# Substitutions in a minibinder against a DinB-like protein

The surface covered by the binder had two neighbouring parts: a helix displaying aromatic and aliphatic side chains, and a loop in which hydrophobic residues flanked a serine and an arginine. Basic residues lay around the rim. This surface belonged to a DinB-like domain-containing protein from Flavobacteriales, and the binder was an 84-residue minibinder. All structures and binding effects described here were computed, not measured.

Target sequence: MDRKQLLDTLTQITLENKTFAEALLLKSETELNHSPSDDTWSILECIEHLNLYGNFYLPEIASCIAKADESNRNLFKSGFLGNYFVKLIQPKPRLNKMKTATKMNPKGCRLTKNCLQVFIRQQNQLLDLLQKAHTTDLTQLKTKISISRFLRLRLGDTLQFVVYHNQRHMKQVQDILDANKKNTLEIRRNSKA

Starting binder: QNEDEELYKDAKFIAYVLIDMVKMVKNGEFYDDDDDAEDFAEEIAELLKKLVPLIEKLEKNGFNPEKIKELMKLKKKVLELLAQ

This is the structural model for those sequences.
């Protein structure tokens, strides 16, 4: 696939994720910390989960790019391992219930709107890295990944994984917002009856 | 002790990833190109080169025989799926 086209796509998704998070700053902390049930994340817990991933991946991607020579290779070839992980986290008609590693599970943490500010800063860092990646060999360079000490992904696959993982949890946040609207409408209807 | 339990978890994870990748190819998700078949074989070989030494290290360390037997079953499953 074309390197520029891939990076432009990932940049557009990252901009959308950032804009969505900026709009969340306008919501009350009460709504942002509301859990739909005891076994589901609040909006801020979804965001903090992404912050924990960014804490691992942003330095790893930055180091990978910084150590690389500039490359004229305009094509990215996805690896089978990378393609496997990207497909696992991409949105499906029904989201799979996935077990989260304890280190990446923010449930029970005290969260404020500061975690949205952290996420927005991480999106700006990611946008900068995506820009720098336009002259980087996305196929030859490999990064560590958070879920295995032994597996490595091609840089282009890691960039896809991070951006689509962010997108997955932004969809989860939208679903929480939609559920909150339904509950509000039902409460109003029942109080009139 | 704790390191051997972590190595077991690492090996088990790699084995499940291998099984899933081979199943995806058999379902037609990656097989439309001769270059893809050769690249797939290389990536599978690389993952096996990570998995096999972990199992051997656990055996050498005298780690839990039932968990080693489980890992050997998973490795055998990978090889059986590849032979089809």
């Amino acid at each position: 696939m074309d390197r520029k086209q891939l990076l432009d796509t990932l940049t557009q998704i990252t901009l959308e994720n950032k804009t969505f998070a900026e709009a969340l700053l306008l919501k009350s902390e009460t709504e942002l910390n509301h859990s739909p049930s005891d076994d589901t994340w609040s909006i801020l817990e979804c965001i903090e989960h992404l912050n924990l991933y960014g804490n691992f991946y942003l330095p790893e991607i930055a180091s990978c790019i910084a150590k690389a020579d500039e490359s004229n290779r305009n094509l990215f070839k996805s690896g089978f391992l990378g393609n496997y992980f990207v497909k696992l986290i991409q949105p499906k008609p029904r989201l799979n219930k996935m077990k989260t590693a304890t280190k990446m599970n923010p449930k029970g943490c005290r969260l404020t709107k500061n975690c949205l500010q952290v996420f927005i800063r991480q999106q700006n860092q990611l946008l900068d890295l995506l820009q720098k990646a336009h002259t980087t060999d996305l196929t030859q360079l490999k990064t560590k990944i958070s879920i295995s000490r032994f597996l490595r992904l091609r840089l282009g696959d890691t960039l896809q994984f991070v951006v689509y993982h962010n997108q997955r949890h932004m969809k989860q946040v939208q679903d929480i917002l939609d559920a909150n609207k339904k509950n509000t409408l039902e409460i109003r209807r029942n109080s009139k009856a | 002790q704790n390191e051997d339990e972590e190595l077991y978890k690492d090996a088990k994870f790699i084995a499940y990833v291998l099984i899933d990748m081979v199943k995806m190819v058999k379902n037609g998700e990656f097989y439309d190109d001769d270059d893809d078949a050769e690249d797939f074989a290389e990536e599978i070989a690389e993952l096996l080169k990570k998995l096999v030494p972990l199992i051997e290290k656990l055996e050498k360390n005298g780690f839990n025989p039932e968990k080693i037997k489980e890992l050997m079953k998973l490795k055998k499953k990978v090889l059986e799926l590849l032979a089809q």

The target's helical patch comprised Phe80, Leu81, Tyr84 and Phe85. Met21, on the binder's first helix, lay against Phe80, Leu81 and Tyr84. From its second helix, Phe40 met Phe80, while Glu43 hydrogen-bonded to the backbone of Phe80 and Leu81. In the target's loop, Phe150 was surrounded by binder Leu7, Asp10, Ile14, Lys50 and Leu54, and Arg149 formed salt bridges with binder Glu3 and Asp10.

Each mutant was made from, and compared with, the best design so far, which I call the reference. All substitutions were in the binder.

## Asp10→Gln, Ala11→Gly and Met21→Thr

For the mutant carrying Asp10→Gln, Ala11→Gly and Met21→Thr, predicted binding was much weaker than the starting design's. Gln10 exchanged the salt bridge to target Arg149 for hydrogen bonds to Ser148 and the Ile147 backbone. Thr21 still reached target Tyr84 but lost Phe80 and Leu81. Position 11 made no steady contact either way, although glycine may have destabilised the first helix.

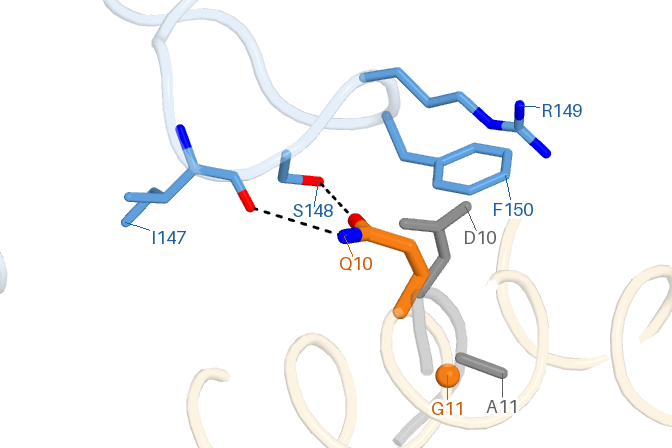
Asp10→Gln and Ala11→Gly beside target Ile147, Ser148, Arg149 and Phe150, with old side chains in gray, new ones in orange and target residues in blue. Here and below, any dashes link polar atoms that lie close in one sampled model; the text counts only contacts that most of the models share.

## Leu7→Ile, Phe40→Ala and Glu46→Asp

Together, Leu7→Ile, Phe40→Ala and Glu46→Asp were predicted to be a large setback. Ile7 lost target Phe150 and only grazed Arg149. Ala40 still touched target Phe80, but a methyl group presumably covered far less of it than a ring had. Position 46 remained without a steady partner, and binder Glu43 lost its salt bridge to target Arg154.

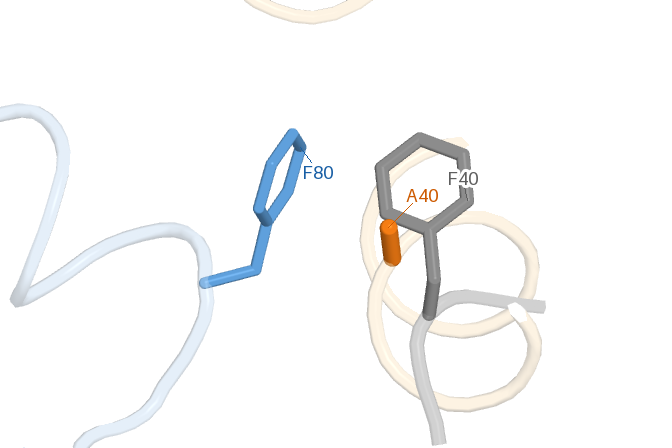
Phe40→Ala next to target Phe80.

## Glu6→Asp, Leu7→Phe and Asp36→Phe

In the model, Glu6→Asp, Leu7→Phe and Asp36→Phe left the binder much worse at binding the target. Phe7 kept target Phe150 and extended to Arg149, which lost its salt bridge with binder Glu3. Position 6 still brushed that arginine, and loop position 36 stayed against target Phe80. The larger ring at 7 may have disturbed the arginine, but the contacts hardly explained so large a drop.

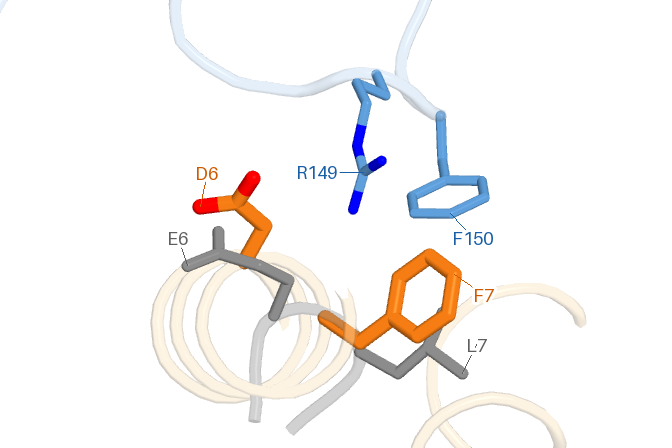
Leu7→Phe and Glu6→Asp near target Arg149 and Phe150.

## Ile14→Thr, Asp20→Trp and Met21→Ser

With Ile14→Thr, Asp20→Trp and Met21→Ser, binding was expected to fall sharply. The mutant could not be placed reliably on the target, so only the old contacts offered clues. Ile14 had touched target Phe150 and Leu151, Met21 had covered the helical patch, and Asp20 had hydrogen-bonded to target Tyr84. Small polar residues at 14 and 21 plausibly weakened the first helix's hold on both patches at once.

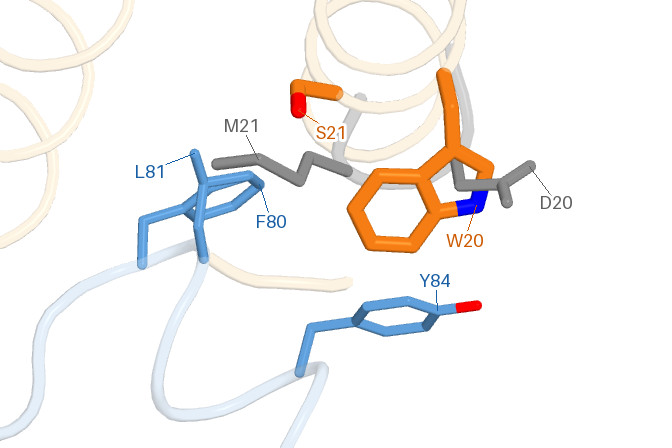
Met21→Ser and Asp20→Trp with target Phe80, Leu81 and Tyr84.

## Glu6→Asp, Tyr31→Arg and Lys50→Ile

For Glu6→Asp, Tyr31→Arg and Lys50→Ile, predicted binding was stronger than the reference's. Ile50, on the second helix, gave up the lysine's hydrogen bond to the backbone of target Phe150 but stayed against that residue. Asp6 only grazed target Arg149, as the glutamate had, and loop position 31 still had no steady contact. Binder Asp10 traded its salt bridge for hydrogen bonds to target Ser148 and the Arg149 backbone.

A wholly nonpolar neighbour may have suited Phe150 better than a lysine, though that substitution was never isolated. All three were carried forward in the new reference.

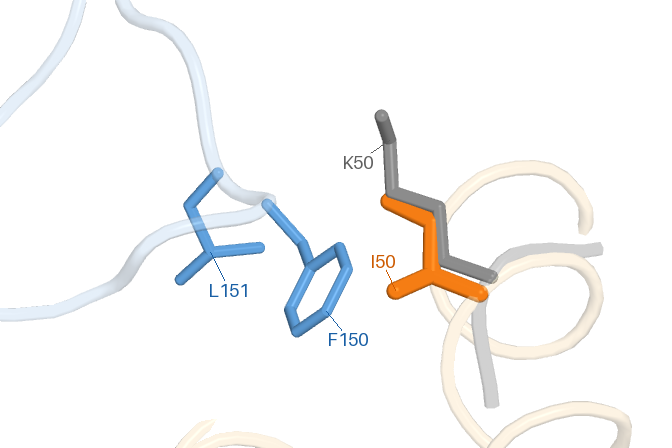
Lys50→Ile beside target Phe150 and Leu151.

## Met24→Phe, Phe30→Gln and Ile44→Met

The combination of Met24→Phe, Phe30→Gln and Ile44→Met was a predicted improvement. Phe24, on the first helix, retained target Tyr84 and added Lys87, perhaps because a flat ring can lie against both a tyrosine and a lysine's aliphatic stem. In the loop, Gln30 relinquished target Phe80 and Asn83, while position 44 made no steady contact before or after. Binder Asp10 returned to its salt bridge with target Arg149, and Ile14 regained target Phe150. The credit could not be divided among the substitutions, and this mutant became the reference.

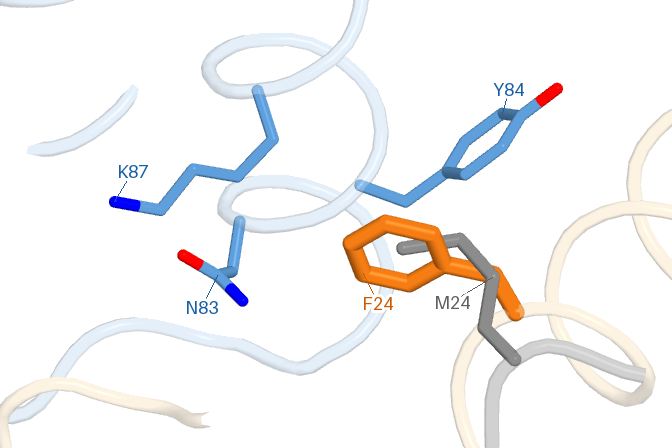
Met24→Phe among target Asn83, Tyr84 and Lys87.

## Asp10→Gln, Asp20→Asn and Phe40→Leu

As modelled, Asp10→Gln, Asp20→Asn and Phe40→Leu made the design a poorer binder. Neutral Gln10 replaced the salt bridge with hydrogen bonds to target Ser148 and the Arg149 backbone, and binder Asp6 paired with the arginine instead. Asn20 and Leu40 kept their target partners, Tyr84 and Phe80, but binder Leu47 lost target Leu81. Either the relocated charge pair or the smaller side chain at 40 could have been costly.

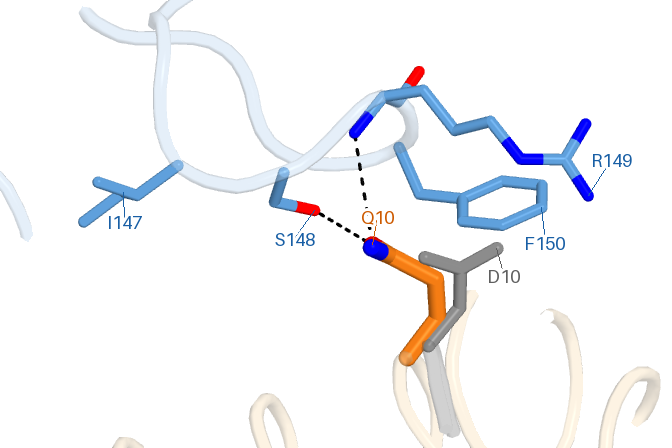
Asp10→Gln facing target Ile147, Ser148, Arg149 and Phe150.

## Asp10→Gln, Asp33→Ser and Phe40→Leu

For Asp10→Gln, Asp33→Ser and Phe40→Leu, the model expected binding to drop steeply. Gln10 again bonded to target Ser148 and lost the salt bridge, Leu40 stayed on target Phe80, and loop position 33 remained uninvolved. This time the binder shifted, separating its Ile14, Val17 and Met21 from target Phe150, Phe85 and Leu81, respectively. New contacts, including a salt bridge from binder Asp36 to target Lys77, apparently did not compensate. Why it moved was unclear.

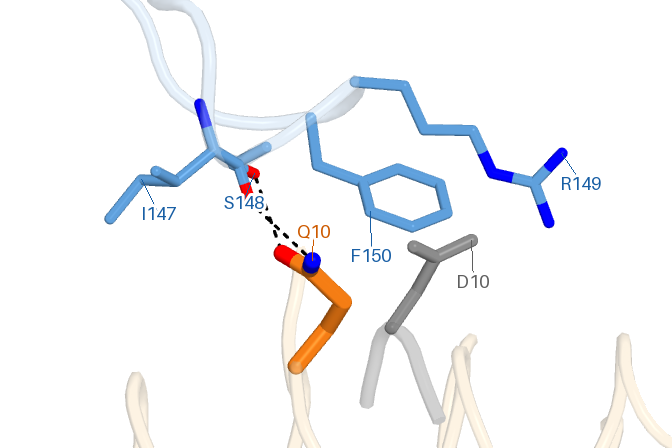
Asp10→Gln alongside the target loop from Ile147 to Phe150.

## Phe40→Val, Glu43→Tyr and Leu54→Trp

With Phe40→Val, Glu43→Tyr and Leu54→Trp, expected binding was far weaker than the reference's. No trustworthy arrangement of the complex emerged. Along the second helix, Phe40 had met target Phe80, Leu54 had met target Phe150, and Glu43 had bonded to the backbone of target Phe80 and Leu81. A carboxylate suits the exposed amides at the start of a helix, and tyrosine would probably cap them poorly.

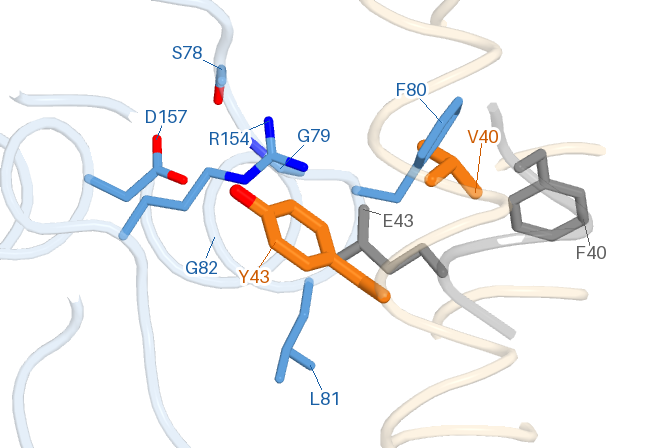
Glu43→Tyr and Phe40→Val laid onto the reference's pose, near target Gly79, Phe80, Leu81 and Arg154.

## Ile14→Leu, Phe24→Val and Val25→Ile

Ile14→Leu, Phe24→Val and Val25→Ile amounted to a predicted setback. Leu14 held target Leu151 but lost Phe150, and Val24 lost target Lys87 and scarcely reached Tyr84. Ile25 touched target Phe80 as the valine had. Since all three positions stayed hydrophobic, shape and reach seemed to matter on this face of the first helix.

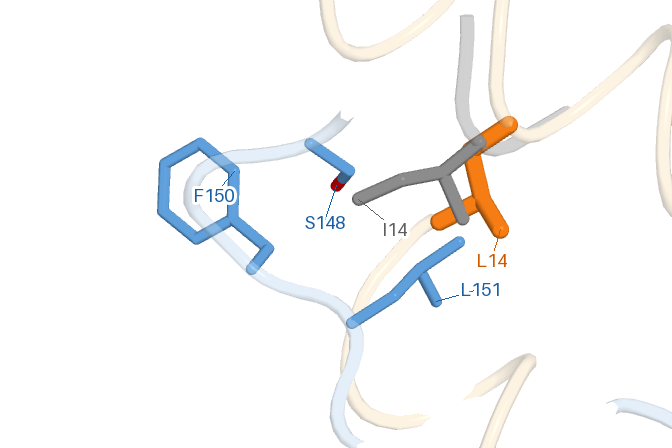
Ile14→Leu with target Ser148, Phe150 and Leu151.

## Leu7→Asp, Arg31→Ile and Asp36→Asn

In the model, Leu7→Asp, Arg31→Ile and Asp36→Asn left the binder less able to hold the target. Asp7 gained a salt bridge to target Arg149 at the expense of contact with Phe150. Ile31 settled against target Phe80, which position 36 still only skimmed, and binder Leu47 lost target Leu81. An extra charge pair may have been poor payment for the lost hydrophobic contacts.

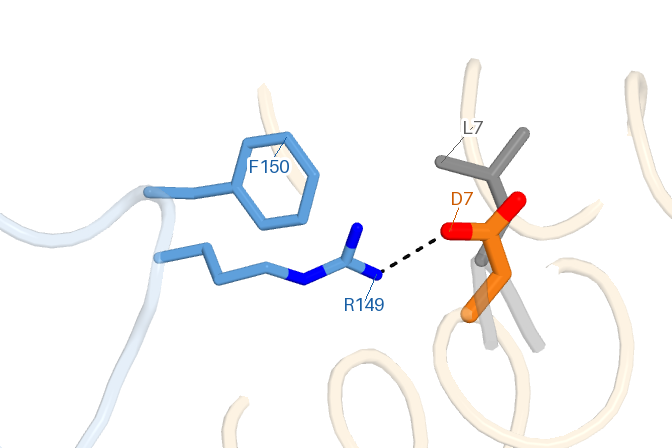
Leu7→Asp beside target Arg149 and Phe150.

## Asp34→Glu, Asp35→Leu and Glu43→Asp

Computed binding fell a long way with Asp34→Glu, Asp35→Leu and Glu43→Asp. Asp43 preserved the backbone hydrogen bonds to target Phe80 and Leu81 but lost Gly79. Neither loop position had made steady contact before; now Glu34 brushed the target and Leu35 reached its Phe80 and Asn83. The contacts did not account for the size of the loss, although a shorter acid might have made the same bonds only under strain.

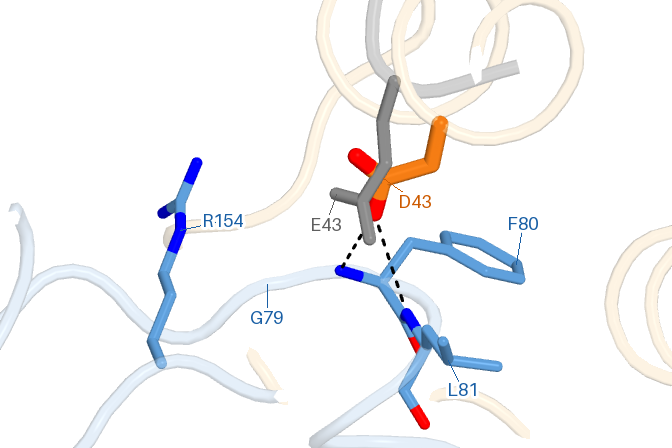
Glu43→Asp near target Gly79, Phe80, Leu81 and Arg154.

## Asp10→Gln, Met21→Thr and Arg31→Val

For Asp10→Gln, Met21→Thr and Arg31→Val, modelled binding was weaker than the reference's. Gln10 hydrogen-bonded to the target loop, leaving binder Asp6 to pair with target Arg149. Thr21 kept target Phe80 but lost Leu81 and Tyr84, and Val31 also leaned on Phe80. As in the earlier Thr21 mutant, threonine seemed too short to span the helical patch.

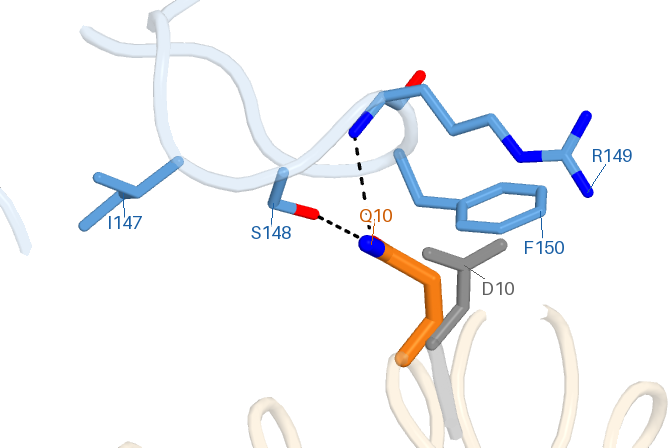
Asp10→Gln with target Ile147, Ser148, Arg149 and Phe150.

## Val17→Trp, Asp33→His and Leu47→Met

The prediction for Val17→Trp, Asp33→His and Leu47→Met was a major setback. Val17 had rested on target Phe85, whereas the tryptophan lay across Phe80, Leu81 and Tyr84. Met47 added target Leu151 to Leu81, and His33 found no steady partner. Meanwhile, binder Phe13 left target Ile147 and Ser148, and binder Asp10 lost its salt bridge. The bulky indole may have disturbed the seating of the first helix.

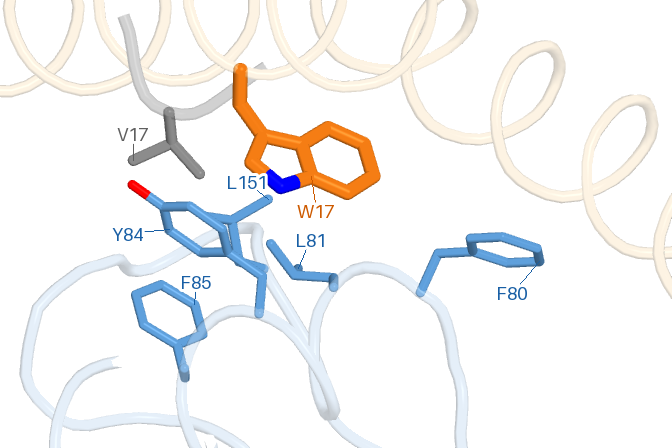
Val17→Trp among target Phe80, Leu81, Tyr84, Phe85 and Leu151.

## Asp20→Gly, Met21→Gln and Arg31→Lys

Asp20→Gly, Met21→Gln and Arg31→Lys appeared, in the model, to make binding worse. Gln21 hydrogen-bonded to the backbone of target Leu81 and kept Tyr84 but lost Phe80. Gly20 hardly reached that tyrosine, and Lys31 lost the arginine's glancing contacts. A polar amide on a hydrophobic patch and a glycine within a helix were both plausible liabilities, even though binder Glu43 regained its salt bridge to target Arg154.

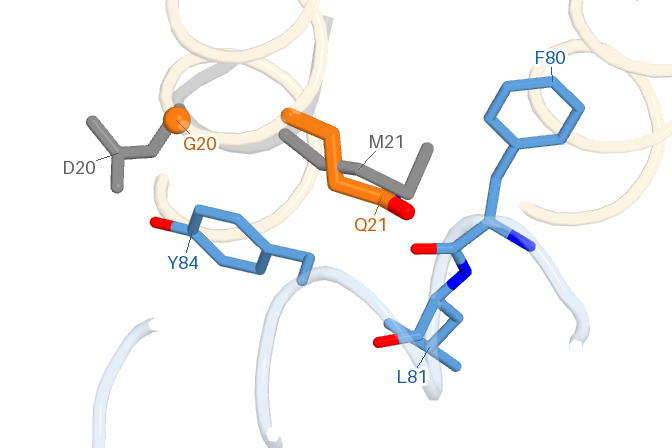
Met21→Gln and Asp20→Gly opposite target Phe80, Leu81 and Tyr84.

## Ile14→Glu, Asp20→Glu and Glu43→Trp

With Ile14→Glu, Asp20→Glu and Glu43→Trp, binding was expected to decline severely. The binder's placement was too uncertain to assign new contacts. Glu14 put a charge where isoleucine had met target Phe150 and Leu151, and Trp43 removed the carboxylate that had bonded to the target's backbone. Either looked more disruptive than lengthening the acid beside target Tyr84.

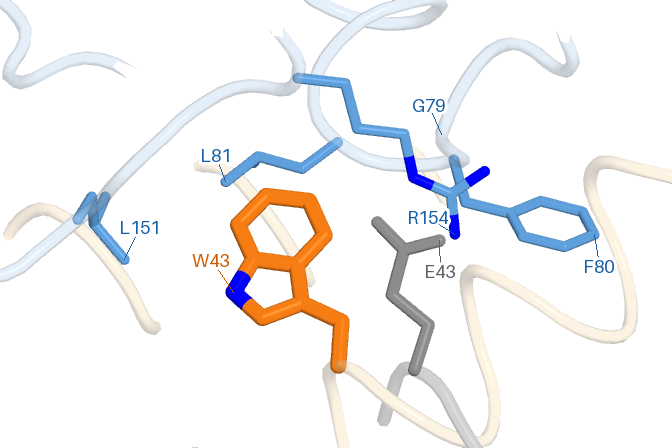
Glu43→Trp superposed on the reference's pose, with target Gly79, Phe80, Leu81, Leu151 and Arg154.

## Asp10→Gly, Phe40→Met and Ile50→Tyr

For Asp10→Gly, Phe40→Met and Ile50→Tyr, predicted binding was much weaker than the reference's. The model settled on no reliable complex. Gly10 removed the acid paired with target Arg149, Met40 replaced the ring against target Phe80, and Tyr50 may have crowded target Phe150 where isoleucine had fitted.

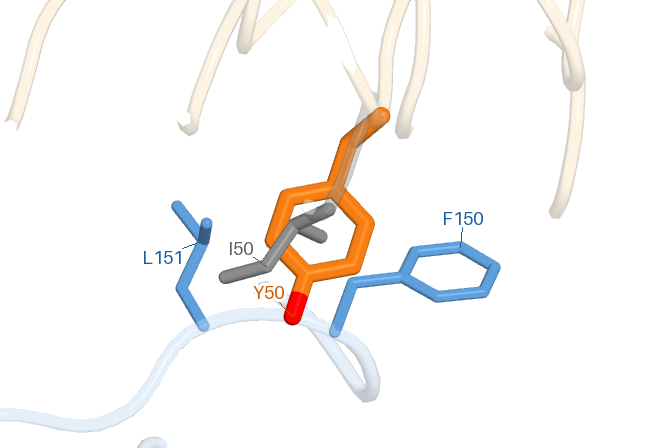
Ile50→Tyr overlaid on the reference's pose, beside target Phe150 and Leu151.

## The final design and what the target wants

The best design carried Glu6→Asp, Tyr31→Arg and Lys50→Ile together with Met24→Phe, Phe30→Gln and Ile44→Met. It was predicted to bind better than the start, and its interface was modelled with confidence.

Final binder: QNEDEDLYKDAKFIAYVLIDMVKFVKNGEQRDDDDDAEDFAEEMAELLKILVPLIEKLEKNGFNPEKIKELMKLKKKVLELLAQ

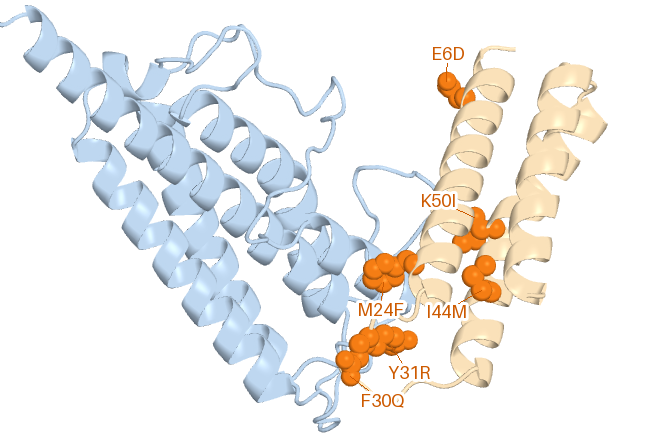
The final complex, with the target in pale blue, the binder in pale orange and side chains that differ from the start as orange spheres.

Because substitutions always came in groups, the preferences of single positions remained inferences. At the target's loop, the predictions favored aliphatic side chains around Phe150, supplied by binder Leu7, Ile14, Ile50 and Leu54, with an aspartate at 10 facing target Arg149. At the helical patch, they favored a compact binder Val17, a long nonpolar Met21, and aromatic rings at 24 and 40 against target Tyr84 and Phe80. They also favored glutamate at 43, with the reach to cap the target helix.

The predictions went against mutants with polar residues at binder positions 7, 14 or 21, smaller side chains at 24 or 40, bulky aromatics at 17 or 43, or glycine in the first helix. Extra hydrogen bonds and salt bridges did not rescue the mutants that gained them, so the favored binder was one that kept a close hydrophobic fit on both patches at once.